Designing a minibinder against an Acinetobacter hemerythrin-like protein

The target is a hemerythrin-like domain-containing protein from Acinetobacter, or possibly one domain of it: MQQLQFQLGLAQLDFQTEQQNIHFDHGLVALVQKCVRHQRFDALAIEYLIYEIEEILERLQLDYQTQRNAQSNDEMLHILAQTFFEHATLIERQSLEHGFNEMIEHTEYYQNLFGEQAIIQLSYFVFIREMMHHLNIQHIQVLAQNTSSP

The starting design is a 63-residue minibinder with three helices: SNRKLFLKRIEDFSPEDKQIMIDLFARVLELKAEGSREAKEEAHAILQQMSAFEDAVEAEMRQ

Co-folded model of the target and the binder:
């Protein structure tokens, strides 16, 4: 079981394993600008996002057969946990897939819920779901943003 | 799956235009299942064709 830490920012992406740290100088804003046409989060936008996200994940050079657990303190991950996962601090693979399908079935509702941040927040969800599949992630731990530890 | 969201998006298209989009999306899914780099690039090119077709149909519907 390999560990993966990630931060998916507006302007940068960061990934850490035991062996390496990988940084990209672009983030969710660039991804959305490229993939979400006419500011519509629709089926084709999701497919464009999946394509581009898979290109990013392939550059990590991590095999998909290795089982992984992932962790992040991303604010957008906390928002997903609040919205779809009853404030869980550990999101299981099956729960993540179910939440993603719930979002797909009710995209209009969630776009209204997230308002001006909807496209970024929902694109973040696409990223997390694709990362789960591409990197064989079993759980995502939602880390606290407070670095002061007892 | 994304297929359901796709079908809902095109539900107002003519039967002929729907079938064109359905066939293209089915080909995209087939290519993605194949998994090669070449198939992935072809699927992406088809997505771009679908976007252009969708834009043209929607512009016609707005007239």
């Amino acid at each position: 079981m390999q560990q993966l830490q990630f931060q998916l920012g507006l302007a940068q992406l960061d990934f850490q394993t035991e062996q390496q740290n990988i940084h990209f100088d672009h983030g969710l804003v660039a991804l959305v600008q490229k993939c979400v046409r006419h500011q519509r989060f629709d089926a084709l936008a999701i497919e464009y996002l999946i394509y581009e996200i898979e290109e990013i994940l392939e550059r990590l050079q991590l095999d998909y057969q290795t089982q992984r657990n992932a962790q992040s303190n991303d604010e957008m991950l906390h928002i997903l946990a609040q919205t779809f996962f009853e404030h869980a601090t550990l999101i299981e693979r099956q729960s993540l897939e179910h939440g993603f399908n719930e979002m797909i079935e009710h995209t209009e509702y969630y776009q209204n819920l997230f308002g001006e941040q909807a496209i970024i927040q929902l694109s973040y969800f696409v990223f997390i779901r694709e990362m789960m599949h591409h990197l064989n992630i079993q759980h995502i731990q939602v880390l606290a943003q407070n670095t002061s530890s007892p | 799956s994304n297929r359901k969201l796709f079908l809902k998006r095109i539900e107002d298209f003519s039967p002929e235009d729907k079938q064109i989009m359905i066939d293209l999306f089915a080909r995209v899914l087939e290519l993605k299942a194949e998994g090669s780099r070449e198939a992935k690039e072809e699927a992406h090119a088809i997505l771009q064709q679908m976007s252009a077709f969708e834009d043209a149909v929607e512009a016609e519907m707005r007239q």

The site centers on a target helix that offers a nonpolar patch (Ala43, Leu44, Ile46), aromatic rings (Tyr48, Tyr51) and acidic side chains (Glu47, Glu54, Glu55, Glu58). Beside it lie a loop carrying Arg37, His38, Arg40 and Asp42, and another helix presenting Ile104, Glu105, Thr107 and Glu108.

All structures and binding effects here are computed predictions, not measurements. Each variant is built from the best design so far, called the reference, and compared with it.

1. Do R37H and E41V make the binder grip the target better? Prediction: No, it binds far worse. In the reference, binder Arg37 in helix 3 forms salt bridges with target Glu55 and Glu58. Histidine, shorter and mostly neutral, finds no lasting partner, and neither does Val41, where glutamate had grazed target Tyr51. The binder also shifts position. The lost charge pairing is a likely cause, though the two changes cannot be separated.

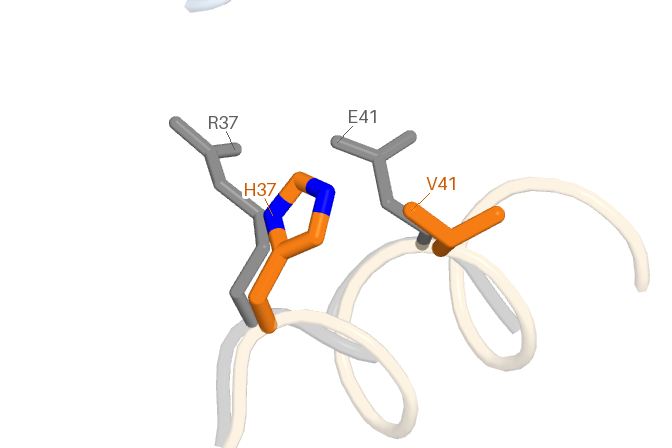
R37H and E41V, with the old binder laid onto the new pose and no target residue near enough to draw; close-ups show old side chains in gray, new ones in orange and target residues in blue. Each close-up shows one of several predicted models, with close polar atoms joined by dashes; some don't hold up in repeat predictions, and the text doesn't count them.

2. If you tried S1Y with E41K, what would you anticipate? Prediction: A large decline. At the binder's tip, Ser1 only brushes target Ile104, while Tyr1 rests against target Ala43. Binder Lys41 makes no stable contact. The pose moves, and binder Asn2 loses its hold on target Ala43 and Glu47, so the bulky ring may be displacing a useful neighbor.

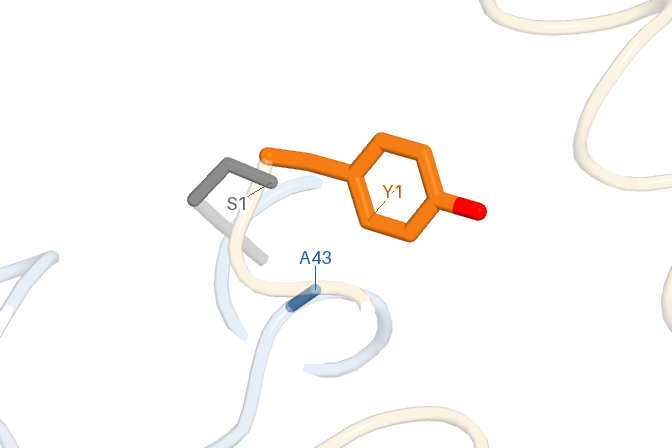
S1Y beside target Ala43, with the old binder overlaid on the new pose.

3. Is the F6E, K32E variant a stronger or weaker binder than the reference? Prediction: Weaker. Phe6 in binder helix 1 lies against target Ala43, which Glu6 hardly reaches. In binder helix 2, Lys32 pairs with target Glu47, whereas Glu32 puts acid beside acid. The binder settles differently, and a new hydrogen bond from its Glu32 to target Tyr51 apparently fails to offset the repulsion and lost packing.

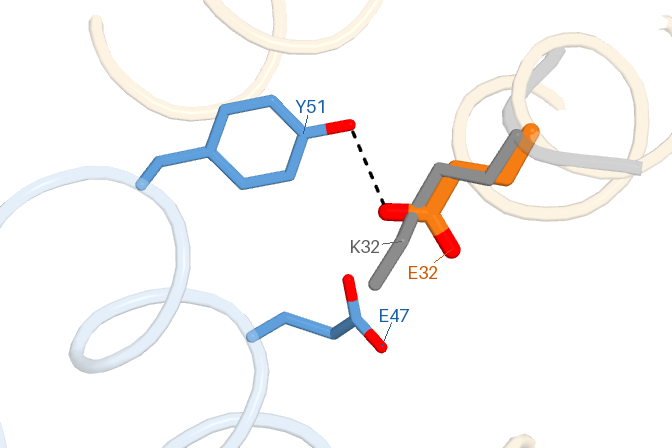
K32E with target Glu47 and Tyr51, the old binder overlaid on the new pose.

4. Does binding improve with N2F and H44F? Prediction: No, it gets worse. Binder Phe2 still covers target Ala43 and Ile46 but cannot make asparagine's hydrogen bonds to Glu47 and the Ala43 backbone. Binder Phe44 sits against target Tyr48 and Tyr51 as histidine did, while nearby binder Gln48 loses a backbone hydrogen bond with Tyr48. Giving up polar contacts for similar packing may explain the drop.

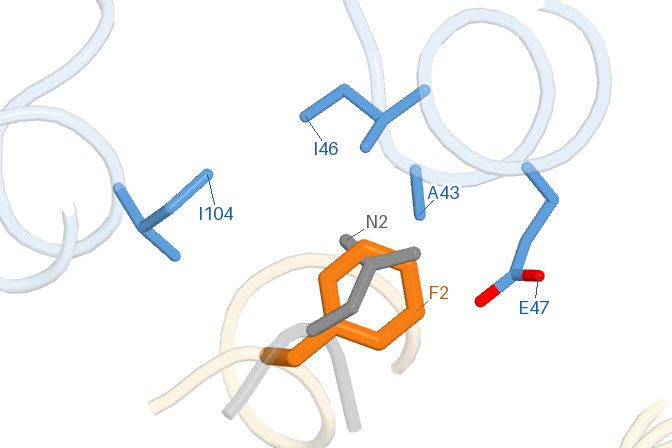
N2F among target Ala43, Ile46, Glu47 and Ile104.

5. What would you expect from K40A with E54P? Prediction: A large decline. The variant cannot be placed reliably on the target, so its contacts are unknown. In the reference, binder Lys40 leans on target Tyr51 and pairs with Glu55 and Glu58, salt bridges that alanine cannot form. Replacing binder Glu54 removes an acid near target Asp42, but proline tends to break helices. Either change could be responsible.

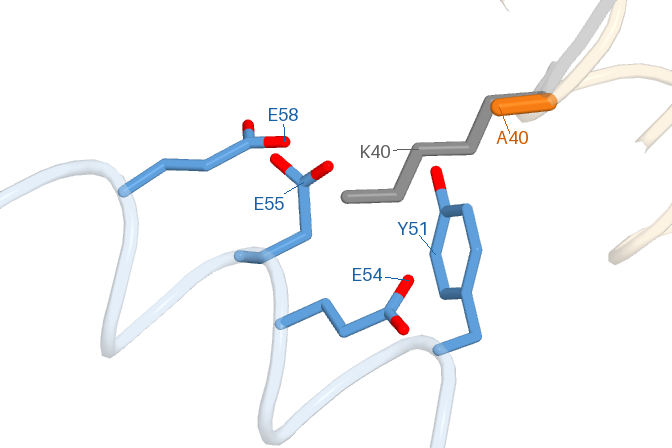
K40A laid onto the earlier pose, with target Tyr51, Glu54, Glu55 and Glu58.

6. Is the E41M, H44L variant stronger or weaker than the reference? Prediction: Much weaker. Binder His44 touches both target Tyr48 and Tyr51, while leucine keeps only Tyr51. Binder Met41 finds no lasting partner. A flat ring may suit these tyrosines better, but the variant also gains contacts elsewhere, and the size of the drop is not well explained.

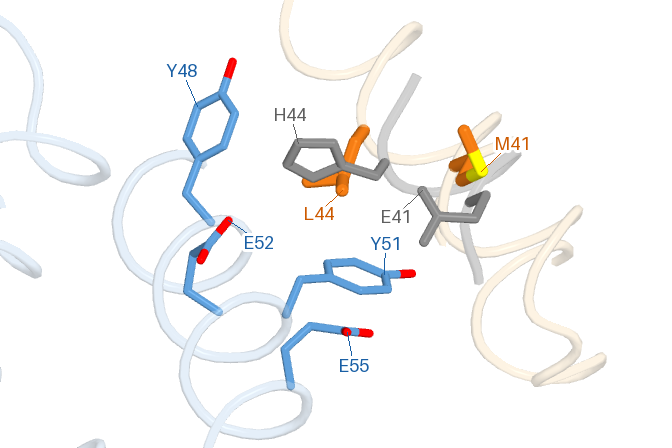
H44L and E41M with target Tyr48, Tyr51, Glu52 and Glu55.

7. Do S51T and R62M help the binder? Prediction: No, it binds worse. Binder Ser51 hydrogen-bonds to target Arg37 and Tyr48. Threonine touches both but keeps only the bond to Tyr48, and binder Asp55 loses its bond to target His38. Binder Met62 removes a positive charge near target Arg40 without adding a contact. The thinner polar network at the loop may outweigh that relief.

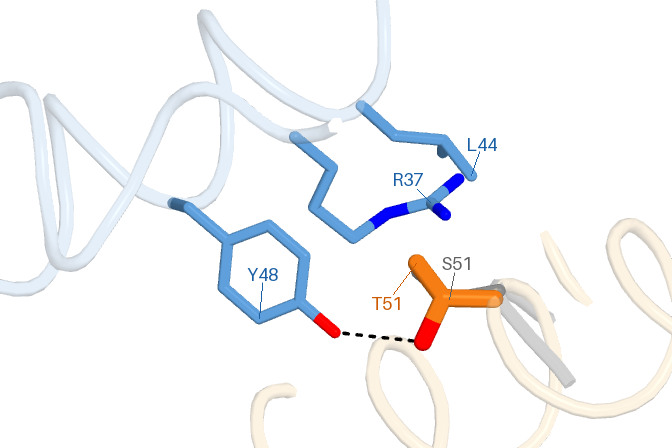
S51T with target Arg37, Leu44 and Tyr48.

8. What outcome would you anticipate for N2D with F25Y? Prediction: A large decline. Binder Asp2 still touches target Ala43 but gives up Ile46 and asparagine's hydrogen bonds. Aspartate lacks the amide donor and is probably unwelcome near target Glu47. The ring at binder position 25 also moves from target Glu47 to Leu44, which may contribute.

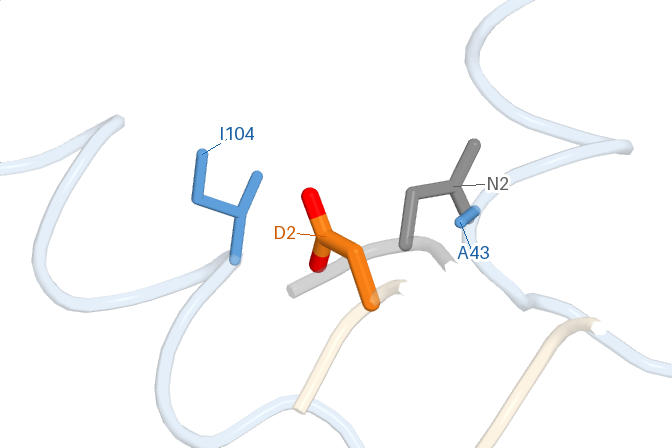
N2D with target Ala43 and Ile104, the old binder overlaid on the new pose.

9. Is the R9V, L24M variant a stronger or weaker binder than the reference? Prediction: Stronger. Arg9 in binder helix 1 pairs with target Asp42 but sits close to the positive Arg40. Valine simply rests against Asp42, plausibly trading the salt bridge for less repulsion. Binder Glu54 also gains a salt bridge to target Arg37. Binder position 24 has no lasting target contact either way, though an indirect effect is possible. Both changes are carried forward in the new reference.

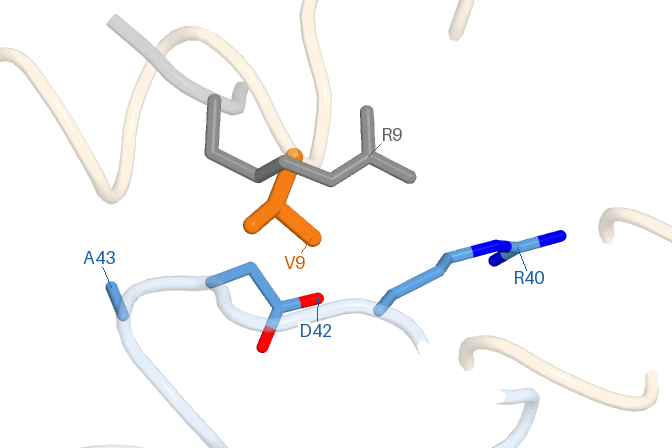
R9V with target Arg40, Asp42 and Ala43.

10. Do L5E and Q48T make the binder hold on better? Prediction: No, it binds far worse. No dependable pose emerges, so only the old contacts offer clues. Binder Leu5 nestles against target Asp42, Ala43 and Thr107, where glutamate would likely press a negative charge against another acid. Binder Gln48 shares a backbone hydrogen bond with target Tyr48, which threonine, a poorer helix former, might disturb.

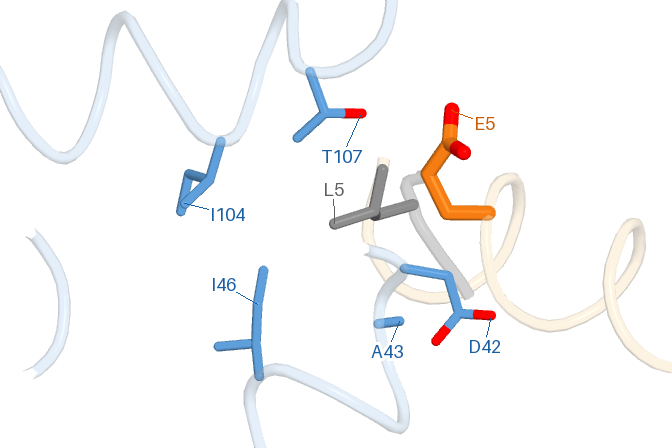
L5E with target Asp42, Ala43, Ile46, Ile104 and Thr107.

11. If you tried K4R with V9Q, what would you expect? Prediction: An improvement. Binder Gln9 keeps valine's contact with target Asp42 and adds hydrogen bonds to that residue and to the backbone of Ala43 and Leu44. A neutral amide seems well suited to the start of this helix, where backbone groups need partners. Binder Arg4 lies against target Glu105 and forms a salt bridge, whereas the reference's Lys4 scarcely reaches it. Either change may help, and both join the reference.

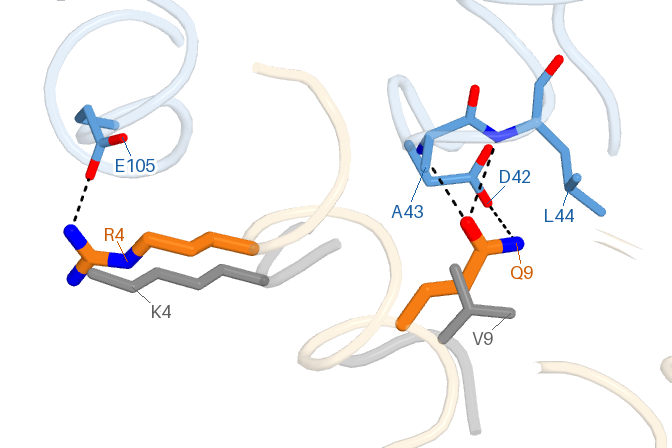
V9Q and K4R with target Asp42, Ala43, Leu44 and Glu105.

12. Is the K8P, R37K variant stronger or weaker than the reference? Prediction: Much weaker. Binder Lys37 keeps arginine's charge but not its salt bridges to target Glu55 and Glu58. Binder Lys8 only skims target Glu108, so Pro8 gives up little contact, but it may distort helix 1. The pose shifts, and binder Asn2 loses its bond to target Glu47. Lysine's shorter reach, the proline or both could be to blame.

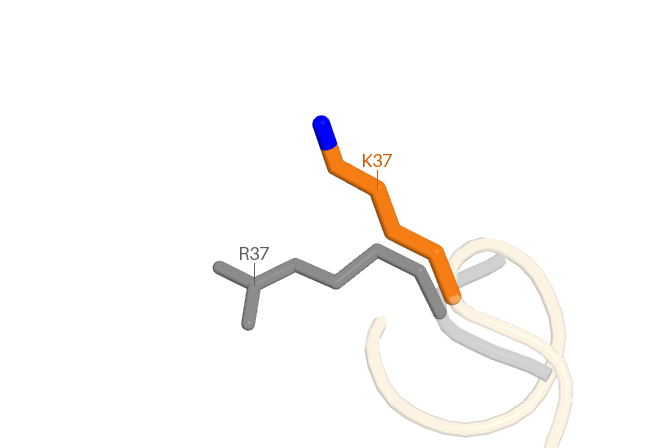
R37K, with the old binder overlaid on the new pose and no target residue near enough to draw.

13. Does binding go up with N2W and E41N? Prediction: No, it stays about the same. Binder Trp2 keeps a hydrogen bond to target Glu47 and contact with Ile46, leaving Ala43 and reaching Ile50, Phe100 and Arg129. Binder Asn41 hydrogen-bonds to target Tyr51, which glutamate only grazed. The contacts do not explain why this broader footprint brings no gain, and the reference stands.

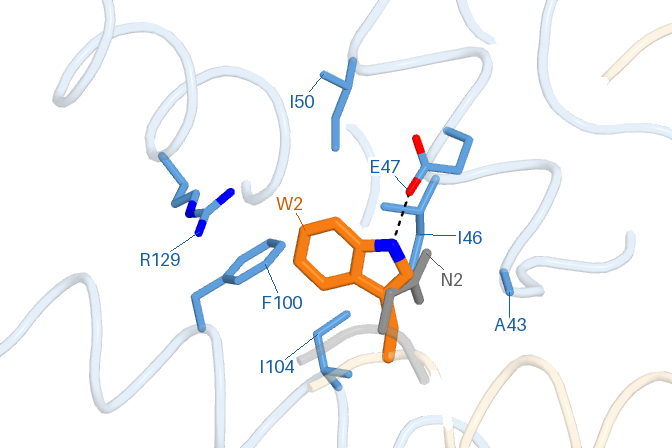
N2W with target Ala43, Ile46, Glu47, Ile50, Phe100, Ile104 and Arg129.

14. What would you anticipate from Q9F with L47W? Prediction: A large decline. Binder Phe9 touches target Ala43 and Leu44 but makes none of glutamine's hydrogen bonds. Binder Leu47 sits on target Glu47 and Tyr48, and tryptophan spreads further, onto Leu44 and Tyr51, while losing the backbone bond with Tyr48. The binder moves and sheds contacts at its Asn2 and Arg4, suggesting that the added bulk spoils the fit.

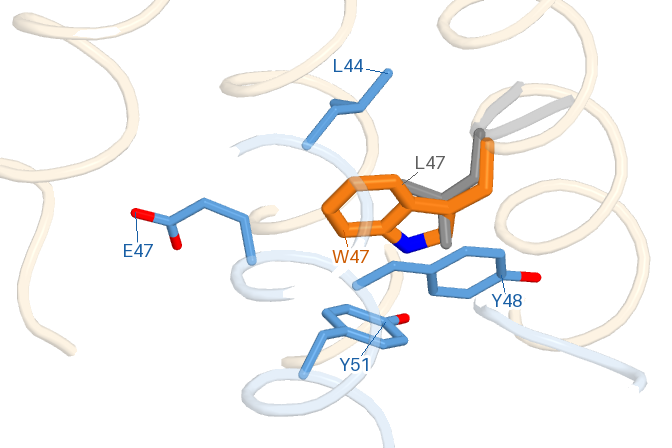
L47W with target Leu44, Glu47, Tyr48 and Tyr51, the old binder overlaid on the new pose.

15. Is the K18R, S51F variant stronger or weaker than the reference? Prediction: Neither, about on par. Binder position 18 has no stable target contact before or after. Binder Phe51 replaces serine's hydrogen bonds with packing against target Arg37, Leu44 and Tyr48. Other binder residues close in on target Leu44 while backbone bonds with Tyr48 disappear. Gains and losses seem to cancel, and neither change is kept.

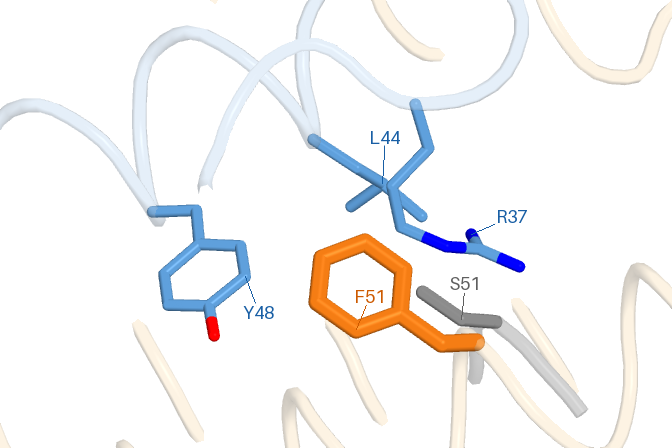
S51F with target Arg37, Leu44 and Tyr48.

16. Do N2Q and L5M make a better binder? Prediction: No, binding is essentially unchanged. Binder Met5 keeps leucine's contacts with target Asp42, Ala43, Ile104 and Thr107 and adds Phe41 and Ile46. Binder Gln2 only brushes the surface and loses the hydrogen bond to target Glu47. One change may offset the other, and the reference stays.

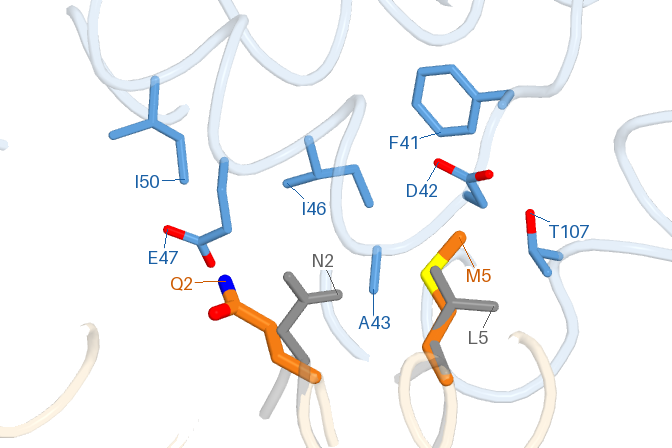
L5M and N2Q with target Phe41, Asp42, Ala43, Ile46, Glu47, Ile50 and Thr107.

The best design is variant 11, which carries K4R, R9Q and L24M relative to the start. Its interface is modelled with confidence, and it is predicted to bind far better than the starting design: SNRRLFLKQIEDFSPEDKQIMIDMFARVLELKAEGSREAKEEAHAILQQMSAFEDAVEAEMRQ

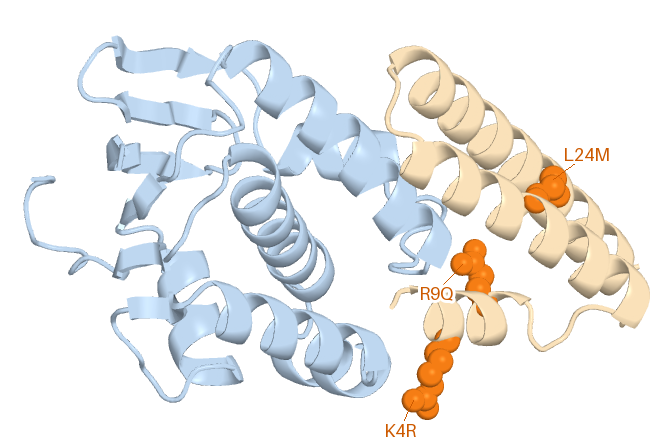
The final complex, with the target in pale blue, the binder in pale orange and the side chains that differ from the start as orange spheres.

What does this target want from a binder? In helix 1, the predictions favor a neutral hydrogen-bonding glutamine at position 9, facing target Asp42 and the backbone after it, together with arginine at 4 for target Glu105. They also favor a nonpolar side chain at 5 and a hydrogen-bond donor at 2 that reaches target Glu47, which binder Phe25 and Lys32 meet from helix 2.

In helix 3, they favor binder Arg37 and Lys40 opposite the target's glutamates, His44 and Leu47 against its tyrosines, and acids at 54, 55 and 58 facing the basic side chains of its loop. Binder position 51 appears to accept either serine or phenylalanine.

The predictions argue against acids at binder positions 2, 5, 6 and 32, prolines within helices, large aromatics at 9 and 47 together, and losing the salt bridges to target Glu55 and Glu58. Because every variant pairs two changes, these preferences for individual positions remain inferences.